A nanobody against the XisI protein

The target was XisI, a protein from Cyanobacteriota, and the chain used may represent one domain of it. The site combined a patch of aromatic and aliphatic side chains, supplied largely by strands, with neighbouring loops rich in polar and charged groups.

Target sequence: MDSHIIFYRECVKNFLGQYESLQDENSKIELIFDDERMRYMVLWVGWHKYKRIHQCAVHIDIVGDRILIQRNDTEDAIAEKLVEMGISQENILMSFIHPQHQDYEEKEVGVVAAIANAN

Starting nanobody sequence: QVQLVESGGGMVQPGGSLRLSCAASGFTSAFYIDSWVRRAPGKGPEWVSDITSGGGLTWYADSVKGRFTISRDNAKNTLYLQMNSLKPEDTALYYCAREVIFDEDGTIHWGQGTQVTVSS

In silico complex, binder last:
Amino acid sequence: MDSHIIFYRECVKNFLGQYESLQDENSKIELIFDDERMRYMVLWVGWHKYKRIHQCAVHIDIVGDRILIQRNDTEDAIAEKLVEMGISQENILMSFIHPQHQDYEEKEVGVVAAIANAN
Amino acid sequence: QVQLVESGGGMVQPGGSLRLSCAASGFTSAFYIDSWVRRAPGKGPEWVSDITSGGGLTWYADSVKGRFTISRDNAKNTLYLQMNSLKPEDTALYYCAREVIFDEDGTIHWGQGTQVTVSS
């Protein structure tokens, strides 16, 4: 396994590991780490009052030399945190917009790039 | 110093529409439930709608289902309530609130409210 991939995997798991012990009487965080396929998810599961909570809050893939942030429903600046850990910004991609719409919505892509550059 | 600030209220005729906004700042939690709650003149608070921090799950009071839509824009850290087909009984002071989940203090944070008045 390439040393860059091992480093990416450890950075992603270390960052997402911050959520591991979050739970209360009604809900918890479940970390779903698949190191074989390099898929990493944070699930929020349980109840709030009588309302069912089952939500993927974060989904990160490692594909080749890239980190793909497929979903981030938290207020954490995940891309910025990964850069602080030593991952090059150009290797982190925010995959929020369908490729067909990205050419039409260039200002939306600029917002994603601005988020990745924010500190 | 967390803060929630509502805006977008005003006067509108029955059948009209308004969009409320709630700007959030100073929060550091990744997991919370945002709510719209309203208080009509002479009445207690009435829950309107909830949304999870990621926007993936929403719930509505029966009195507003099909007419109101809760949403959020995480890039702007802003919560919205789109209100359509407004009725006089929707007249109220509308508050946004945030309940931080997995917080030992269990604190619900409230905005100051924005007035919505539906009348001819």
């Amino acid at each position: 396994m390439d040393s860059h991939i091992i480093f990416y995997r450890e950075c992603v798991k270390n960052f997402l590991g911050q959520y591991e012990s979050l739970q209360d009487e009604n809900s918890k965080i479940e970390l779903i780490f698949d190191d074989e396929r390099m898929r990493y998810m944070v699930l929020w599961v349980g109840w709030h009052k009588y309302k069912r909570i089952h939500q993927c809050a974060v989904h990160i893939d490692i594909v080749g030399d890239r980190i793909l942030i497929q979903r981030n429903d938290t207020e954490d600046a995940i891309a910025e945190k990964l850069v602080e850990m030593g991952i090059s910004q150009e290797n982190i991609l925010m995959s929020f917009i369908h490729p067909q719409h990205q050419d039409y919505e260039e200002k939306e892509v600029g917002v994603v790039a601005a988020i990745a550059n924010a500190n | 110093q967390v803060q929630l600030v509502e805006s977008g209220g005003g006067m509108v005729q029955p059948g009209g529409s308004l969009r409320l906004s709630c700007a959030a700042s100073g929060f550091t939690s990744a997991f919370y439930i945002d709510s719209w709650v309203r208080r009509a003149p002479g009445k207690g608070p009435e829950w309107v709608s909830d949304i999870t921090s990621g926007g993936g799950l929403t719930w509505y009071a029966d009195s507003v289902k099909g007419r109101f839509t809760i949403s959020r824009d995480n890039a702007k850290n802003t919560l919205y309530l789109q209100m359509n087909s407004l009725k006089p009984e929707d007249t109220a002071l509308y508050y946004c609130a945030r309940e931080v989940i997995f917080d030992e203090d269990g604190t619900i944070h409230w905005g100051q409210g924005t007035q919505v008045t539906v009348s001819s």

Residues are numbered sequentially along each chain, not by an antibody scheme. Every structure and every verdict on binding came from a prediction of the interface, and none from measurement.

In the starting model, the binder's F31 in CDR1 and F102 in CDR3 lay against a hydrophobic patch that included target L22, I29 and W44. Nearby, binder E99 hydrogen-bonded to target H48, while binder D50 and R72 formed salt bridges with target K51 and E75, respectively. A script chose the replacements, and each trial was built on and compared with the best design so far, called the template.

Trial 1 combined Y32F in CDR1 with S53T and G54L in CDR2, and ranked worse. Removing the tyrosine hydroxyl cost a hydrogen bond to target E75. Both new CDR2 residues rested against target D73 and T74, but the backbone bond between binder G54 and target D73 disappeared. The added packing apparently did not repay the lost polar contacts.

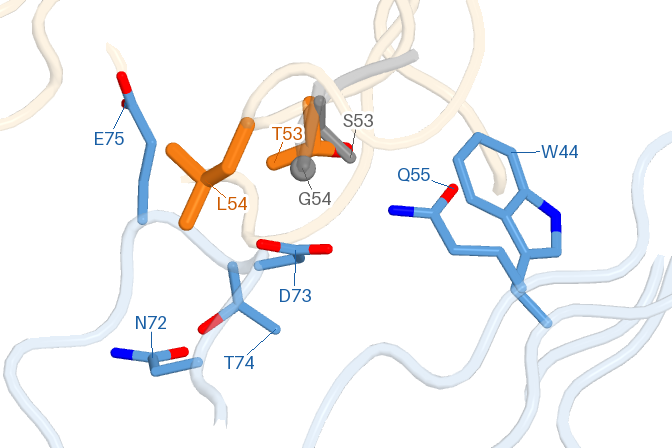
G54L and S53T near target D73, T74 and E75, with old side chains in gray, new ones in orange and target residues in blue. Dashes in these pictures mark polar contacts in a single prediction; a bond that most other predictions lack is treated as absent in the text.

In trial 2, F27W and F31L in CDR1, together with E99D in CDR3, lowered the predicted affinity. Leucine at 31 still met target I29 and W44 but no longer reached Y19, L22 or A57, and the shorter acid at 99 touched target H48 without bonding to it. The tryptophan found no lasting partner. Loss of reach at 31 or 99 could explain the result.

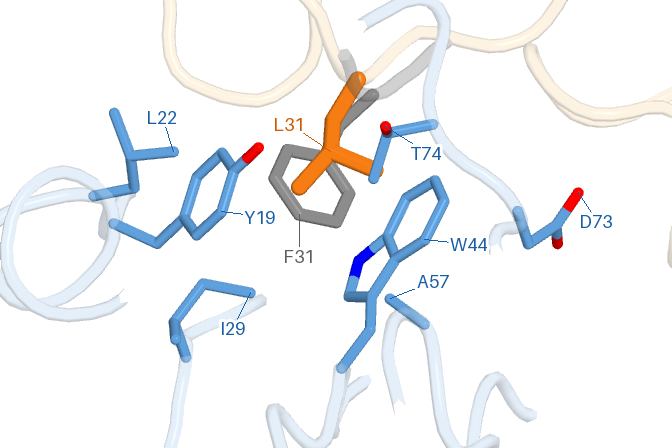
F31L among target Y19, L22, I29, W44 and A57.

Trial 3, with G54N in CDR2 and E99L and I101S in CDR3, ranked worse. Leucine could not hydrogen-bond to target H48, and the asparagine bonded to target Q55 where glycine had bonded to D73. The serine stayed against target W44. The nanobody shifted, with its D50 exchanging target K51 for K49, so no single cause stood out.

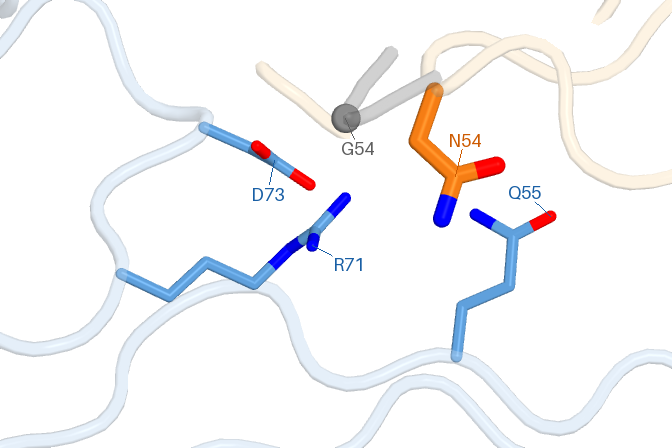
G54N beside target Q55, R71 and D73.

Trial 4 shortened CDR1 side chains through A30G, Y32S and I33A, and predicted affinity fell. Position 30 gained a backbone bond to target E75 but gave up its packing against Y19 and T74. The serine only grazed target E75, and the alanine fell short of target W44. The smaller residues probably left too much of the site uncovered.

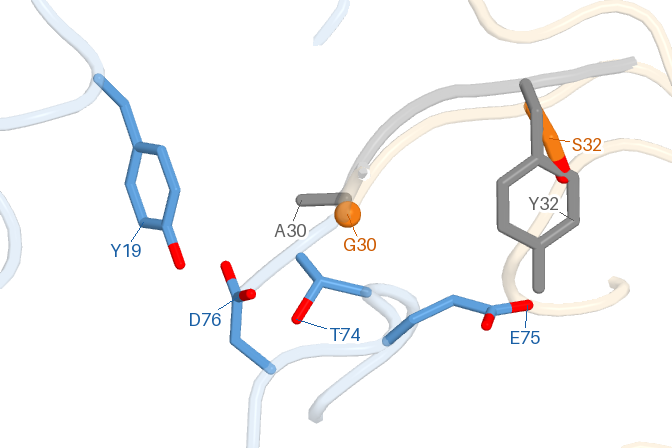
A30G and Y32S near target Y19, T74 and E75.

Trial 5 made the single CDR2 replacement G54D, which ranked worse. The aspartate lay against target Q55, the backbone bond to D73 was lost, and the binder moved, separating its T52 from target W44 and its L57 from target I53. Glycine can adopt backbone shapes that other residues resist, and this loop may have depended on that freedom.

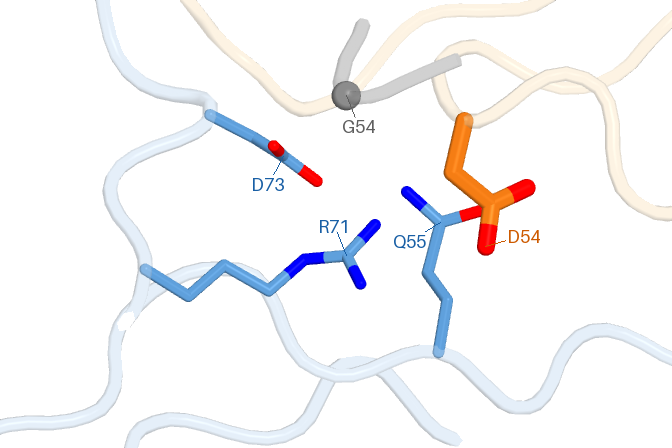
G54D with target Q55, R71 and D73.

In trial 6, L57I in CDR2 left the ranking about the same. Either isomer offered a nonpolar surface to target I53, and the starting design remained the template.

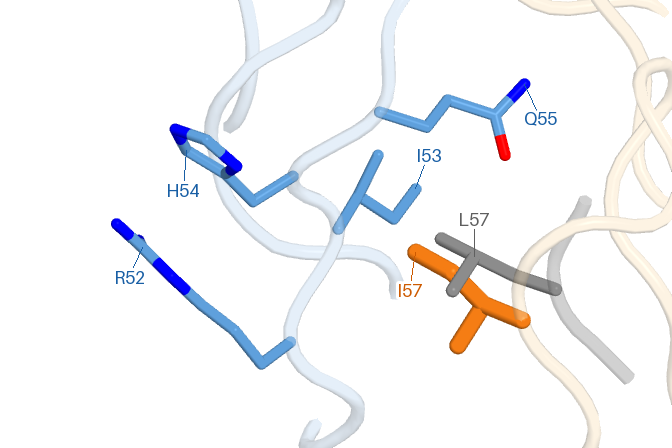
L57I beside target R52, I53, H54 and Q55.

Trial 7 joined S29Y in CDR1 to T52I and W59S in CDR2, with little change in predicted affinity. The tyrosine made a backbone hydrogen bond to target E75, and the isoleucine traded a bond to target Q55 for packing against H48 and I53. Meanwhile, the packing of binder W59 and the salt bridge to target K51 were lost. Gains and losses seemingly cancelled, and the replacements were not kept.

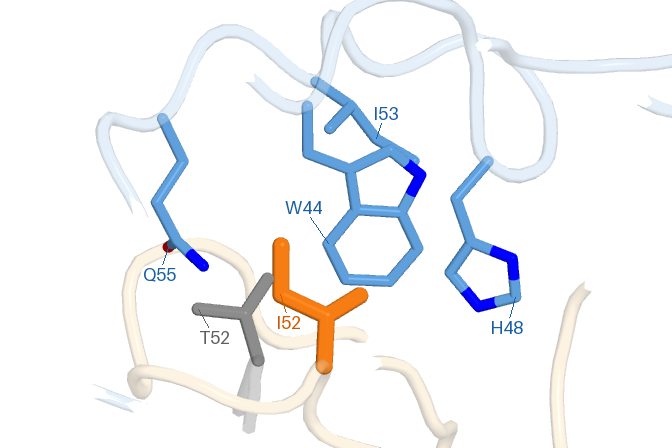
T52I among target W44, H48, I53 and Q55.

Trial 8 introduced A30S, L57N and V100P, one in each CDR, and ranked better. The serine hydrogen-bonded to the backbone of target E75, and the asparagine to that of target H54 while still lying against I53. Proline had no stable contact with the target, though it may have stiffened CDR3. Their contributions could not be separated, and all three entered the new template.

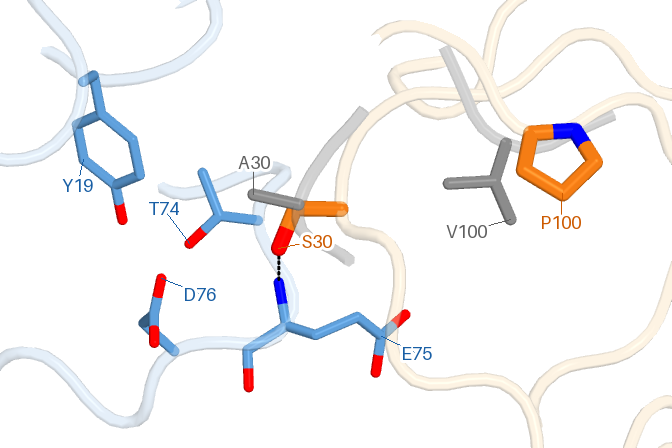
A30S and V100P, with target Y19, T74, E75 and D76.

In trial 9, Y32S and I33A in CDR1 with T52I in CDR2 gave a lower predicted affinity. The new serine bonded to target E75, and the alanine kept contact with target H48. However, target Q55 lost its hydrogen bonds to binder T52 and G56, which may have mattered. Y32S and I33A had also appeared together in trial 4, so they may have shared the blame.

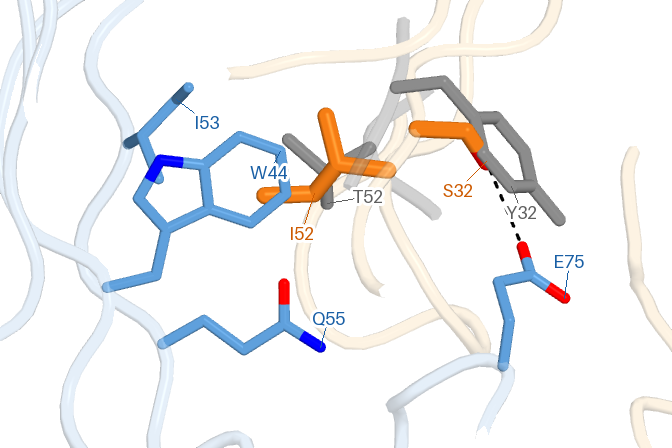
T52I and Y32S near target W44, I53, Q55 and E75.

Trial 10, comprising Y32P in CDR1 and G54S and G56H in CDR2, ranked far worse. The variant could not be placed reliably on the target, so its contacts were unknown. In the template, the two glycines had made backbone bonds to target R71 and Q55. Replacing them, or constraining CDR1 with proline, may have distorted the loops.

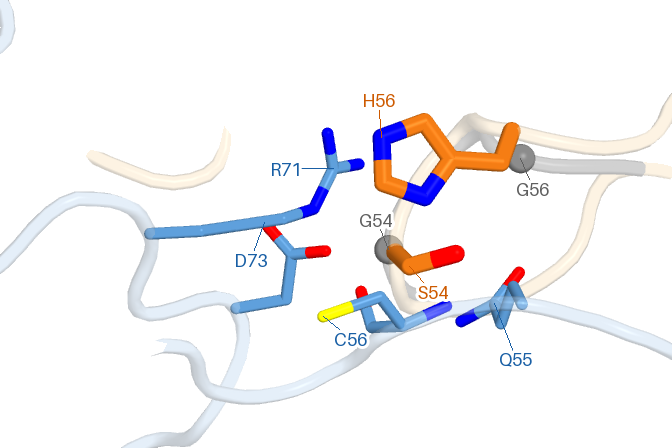
G54S and G56H laid onto the template's pose, near target Q55, R71 and D73.

Trial 11 tested E99S alone in CDR3, and predicted affinity was far lower. Glutamate had both leaned on target H48 and hydrogen-bonded to it, whereas serine held no steady contact. The salt bridge between binder D50 and target K51 also vanished, suggesting that the long acidic side chain helped to organize this side of the interface.

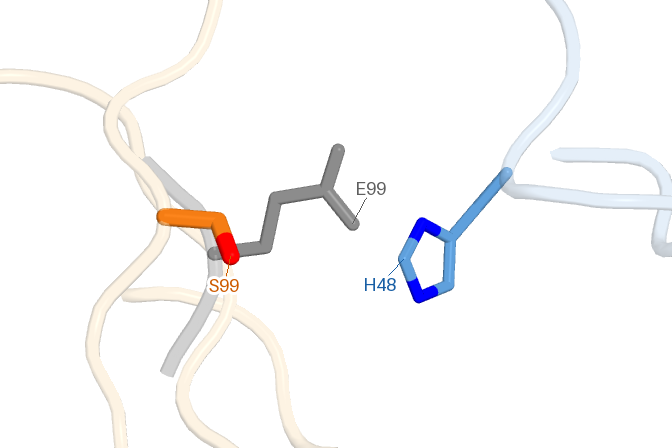
E99S beside target H48.

With S30G in CDR1 and T52G and N57S in CDR2, trial 12 ranked far worse. The old side chains had hydrogen-bonded to target E75, Q55 and H54, respectively, and between them had covered parts of T74, W44 and I53. Their smaller successors merely brushed the surface, and the combined loss of bonding and packing was the likely cause.

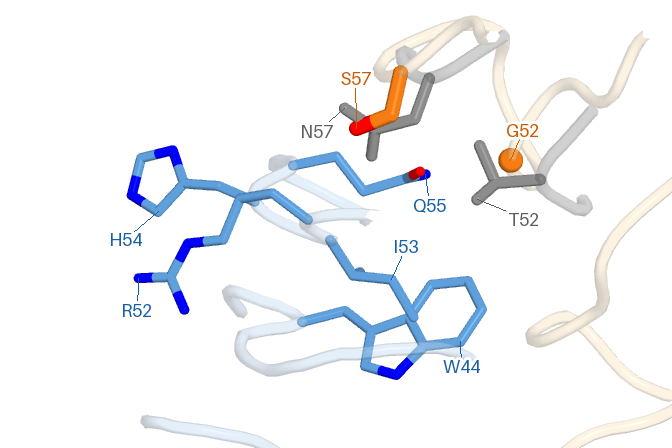
N57S and T52G near target W44, I53, H54 and Q55.

Trial 13 placed G54H, G55M and W59P in CDR2, and predicted affinity dropped sharply. The histidine met target W44, Q55 and A57 and bonded to D73, the methionine hardly engaged, and the proline stayed against target K51. Binder N57 lost its bond to target H54, but the contacts did not account for so large a fall. Strain in the loop was one possibility.

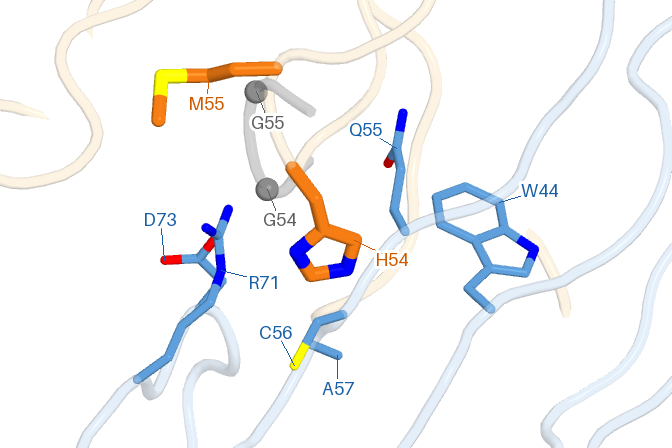
G54H and G55M with target W44, Q55, A57, R71 and D73.

Trial 14 combined S30G in CDR1 with T52L and N57S in CDR2, and ranked worse. Positions 30 and 57 again lost their bonds to the target backbone, while leucine lay against target W44, I53 and Q55. This variant differed from that of trial 12 only at 52 and fell less far, which suggested that filling this space was useful.

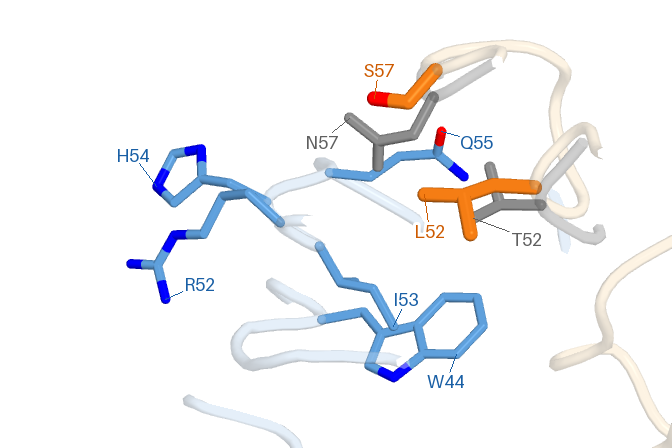
T52L and N57S beside target W44, I53, H54 and Q55.

In trial 15, T107I in CDR3 left predicted affinity essentially unchanged. Neither side chain had a persistent contact with the target, and the template from trial 8 was retained.

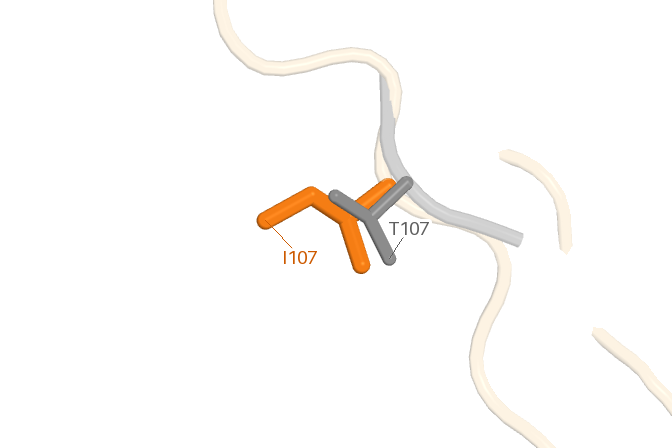
T107I, with no target residue close enough to be drawn.

Trial 16 made S30A and Y32I in CDR1 and D103S in CDR3, and ranked better. The restored alanine met target Y19 while its backbone bonded to that of E75. Isoleucine settled against target E75, which the template's tyrosine had only skimmed, and binder F27 joined it there. Position 103 remained out of steady contact, although removing a negative charge may have helped near an acidic site. The gain came despite loss of the bond from binder E99 to target H48, and all three replacements were carried forward.

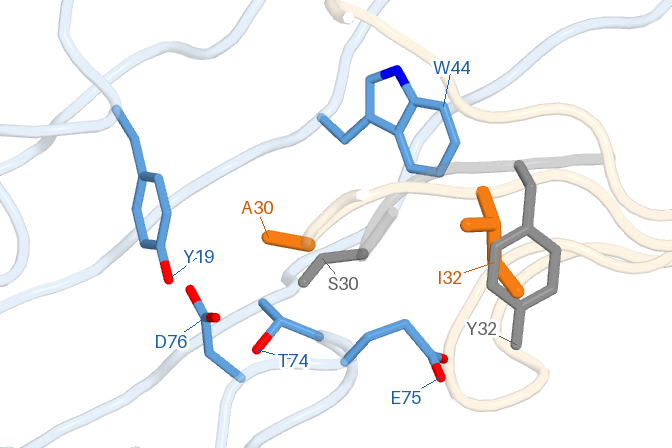
S30A and Y32I near target Y19, W44, T74 and E75.

In trial 17, N57I in CDR2 gave a higher predicted affinity. Isoleucine surrendered the bond to the backbone of target H54 and instead packed against I53 and Q55. Binder T52 and S53 lost their bonds to target Q55, but binder G54 gained one to target E75, and binder E99 regained its bond to target H48. Nonpolar packing apparently suited this position better than an amide, which is costly to withdraw from water. The variant became the template.

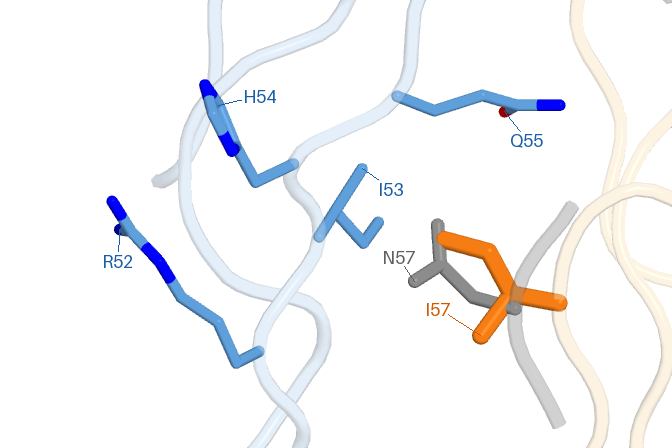
N57I beside target R52, I53, H54 and Q55.

Trial 18 brought together I32S in CDR1 and S53N and I57S in CDR2, and ranked far worse. The asparagine bonded to the backbone of target D73, and binder S57 to target Q55. In exchange, the replaced positions lost their packing against target E75, T74 and I53, and binder A30 left target Y19. The new hydrogen bonds seemed a poor substitute for that close fit.

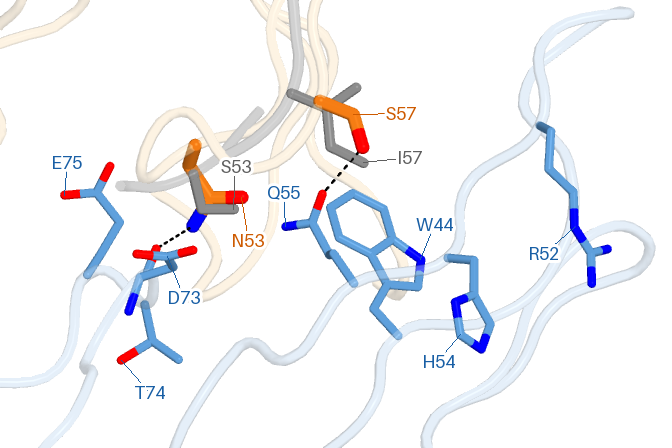
S53N and I57S near target Q55, D73, T74 and E75.

The best design overall came from trial 17. It differed from the start by Y32I, L57I, V100P and D103S, ranked far better, and had a confidently predicted interface. Since L57I alone had been neutral in trial 6, the advance probably depended on the other replacements or on their combination with it.

Final nanobody sequence: QVQLVESGGGMVQPGGSLRLSCAASGFTSAFIIDSWVRRAPGKGPEWVSDITSGGGITWYADSVKGRFTISRDNAKNTLYLQMNSLKPEDTALYYCAREPIFSEDGTIHWGQGTQVTVSS

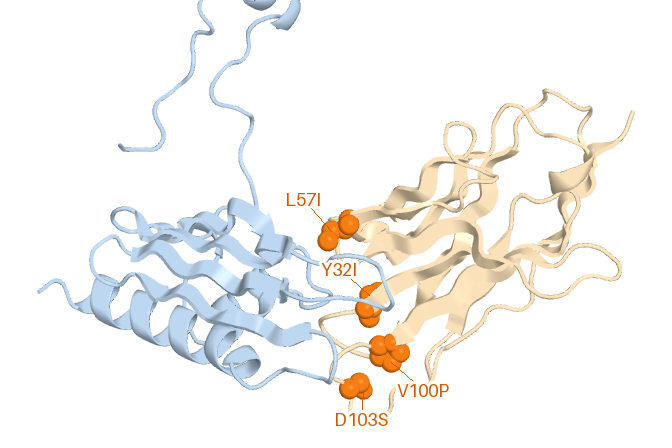
The whole final complex, with the target in pale blue, the binder in pale orange and side chains that differ from the start as orange spheres.

Taken together, the predictions favored a binder that covered the hydrophobic patch around target L22, I29 and W44 with aromatic rings at 31 and 102, supported by isoleucines at 33 and 101, although F102 was never varied. In the best model, alanine at 30 met target Y19, and isoleucines at 32 and 57 met target E75 and I53. Position 52 appeared to need at least the bulk of threonine against target W44. The favored polar features were a long glutamate at 99 facing target H48 and glycine at 54, with salt bridges retained from binder D50 and R72 to target K51 and E75. The predictions disfavored every variant that replaced binder G54 or E99, and those that shortened several contacting side chains at once, even when new hydrogen bonds formed.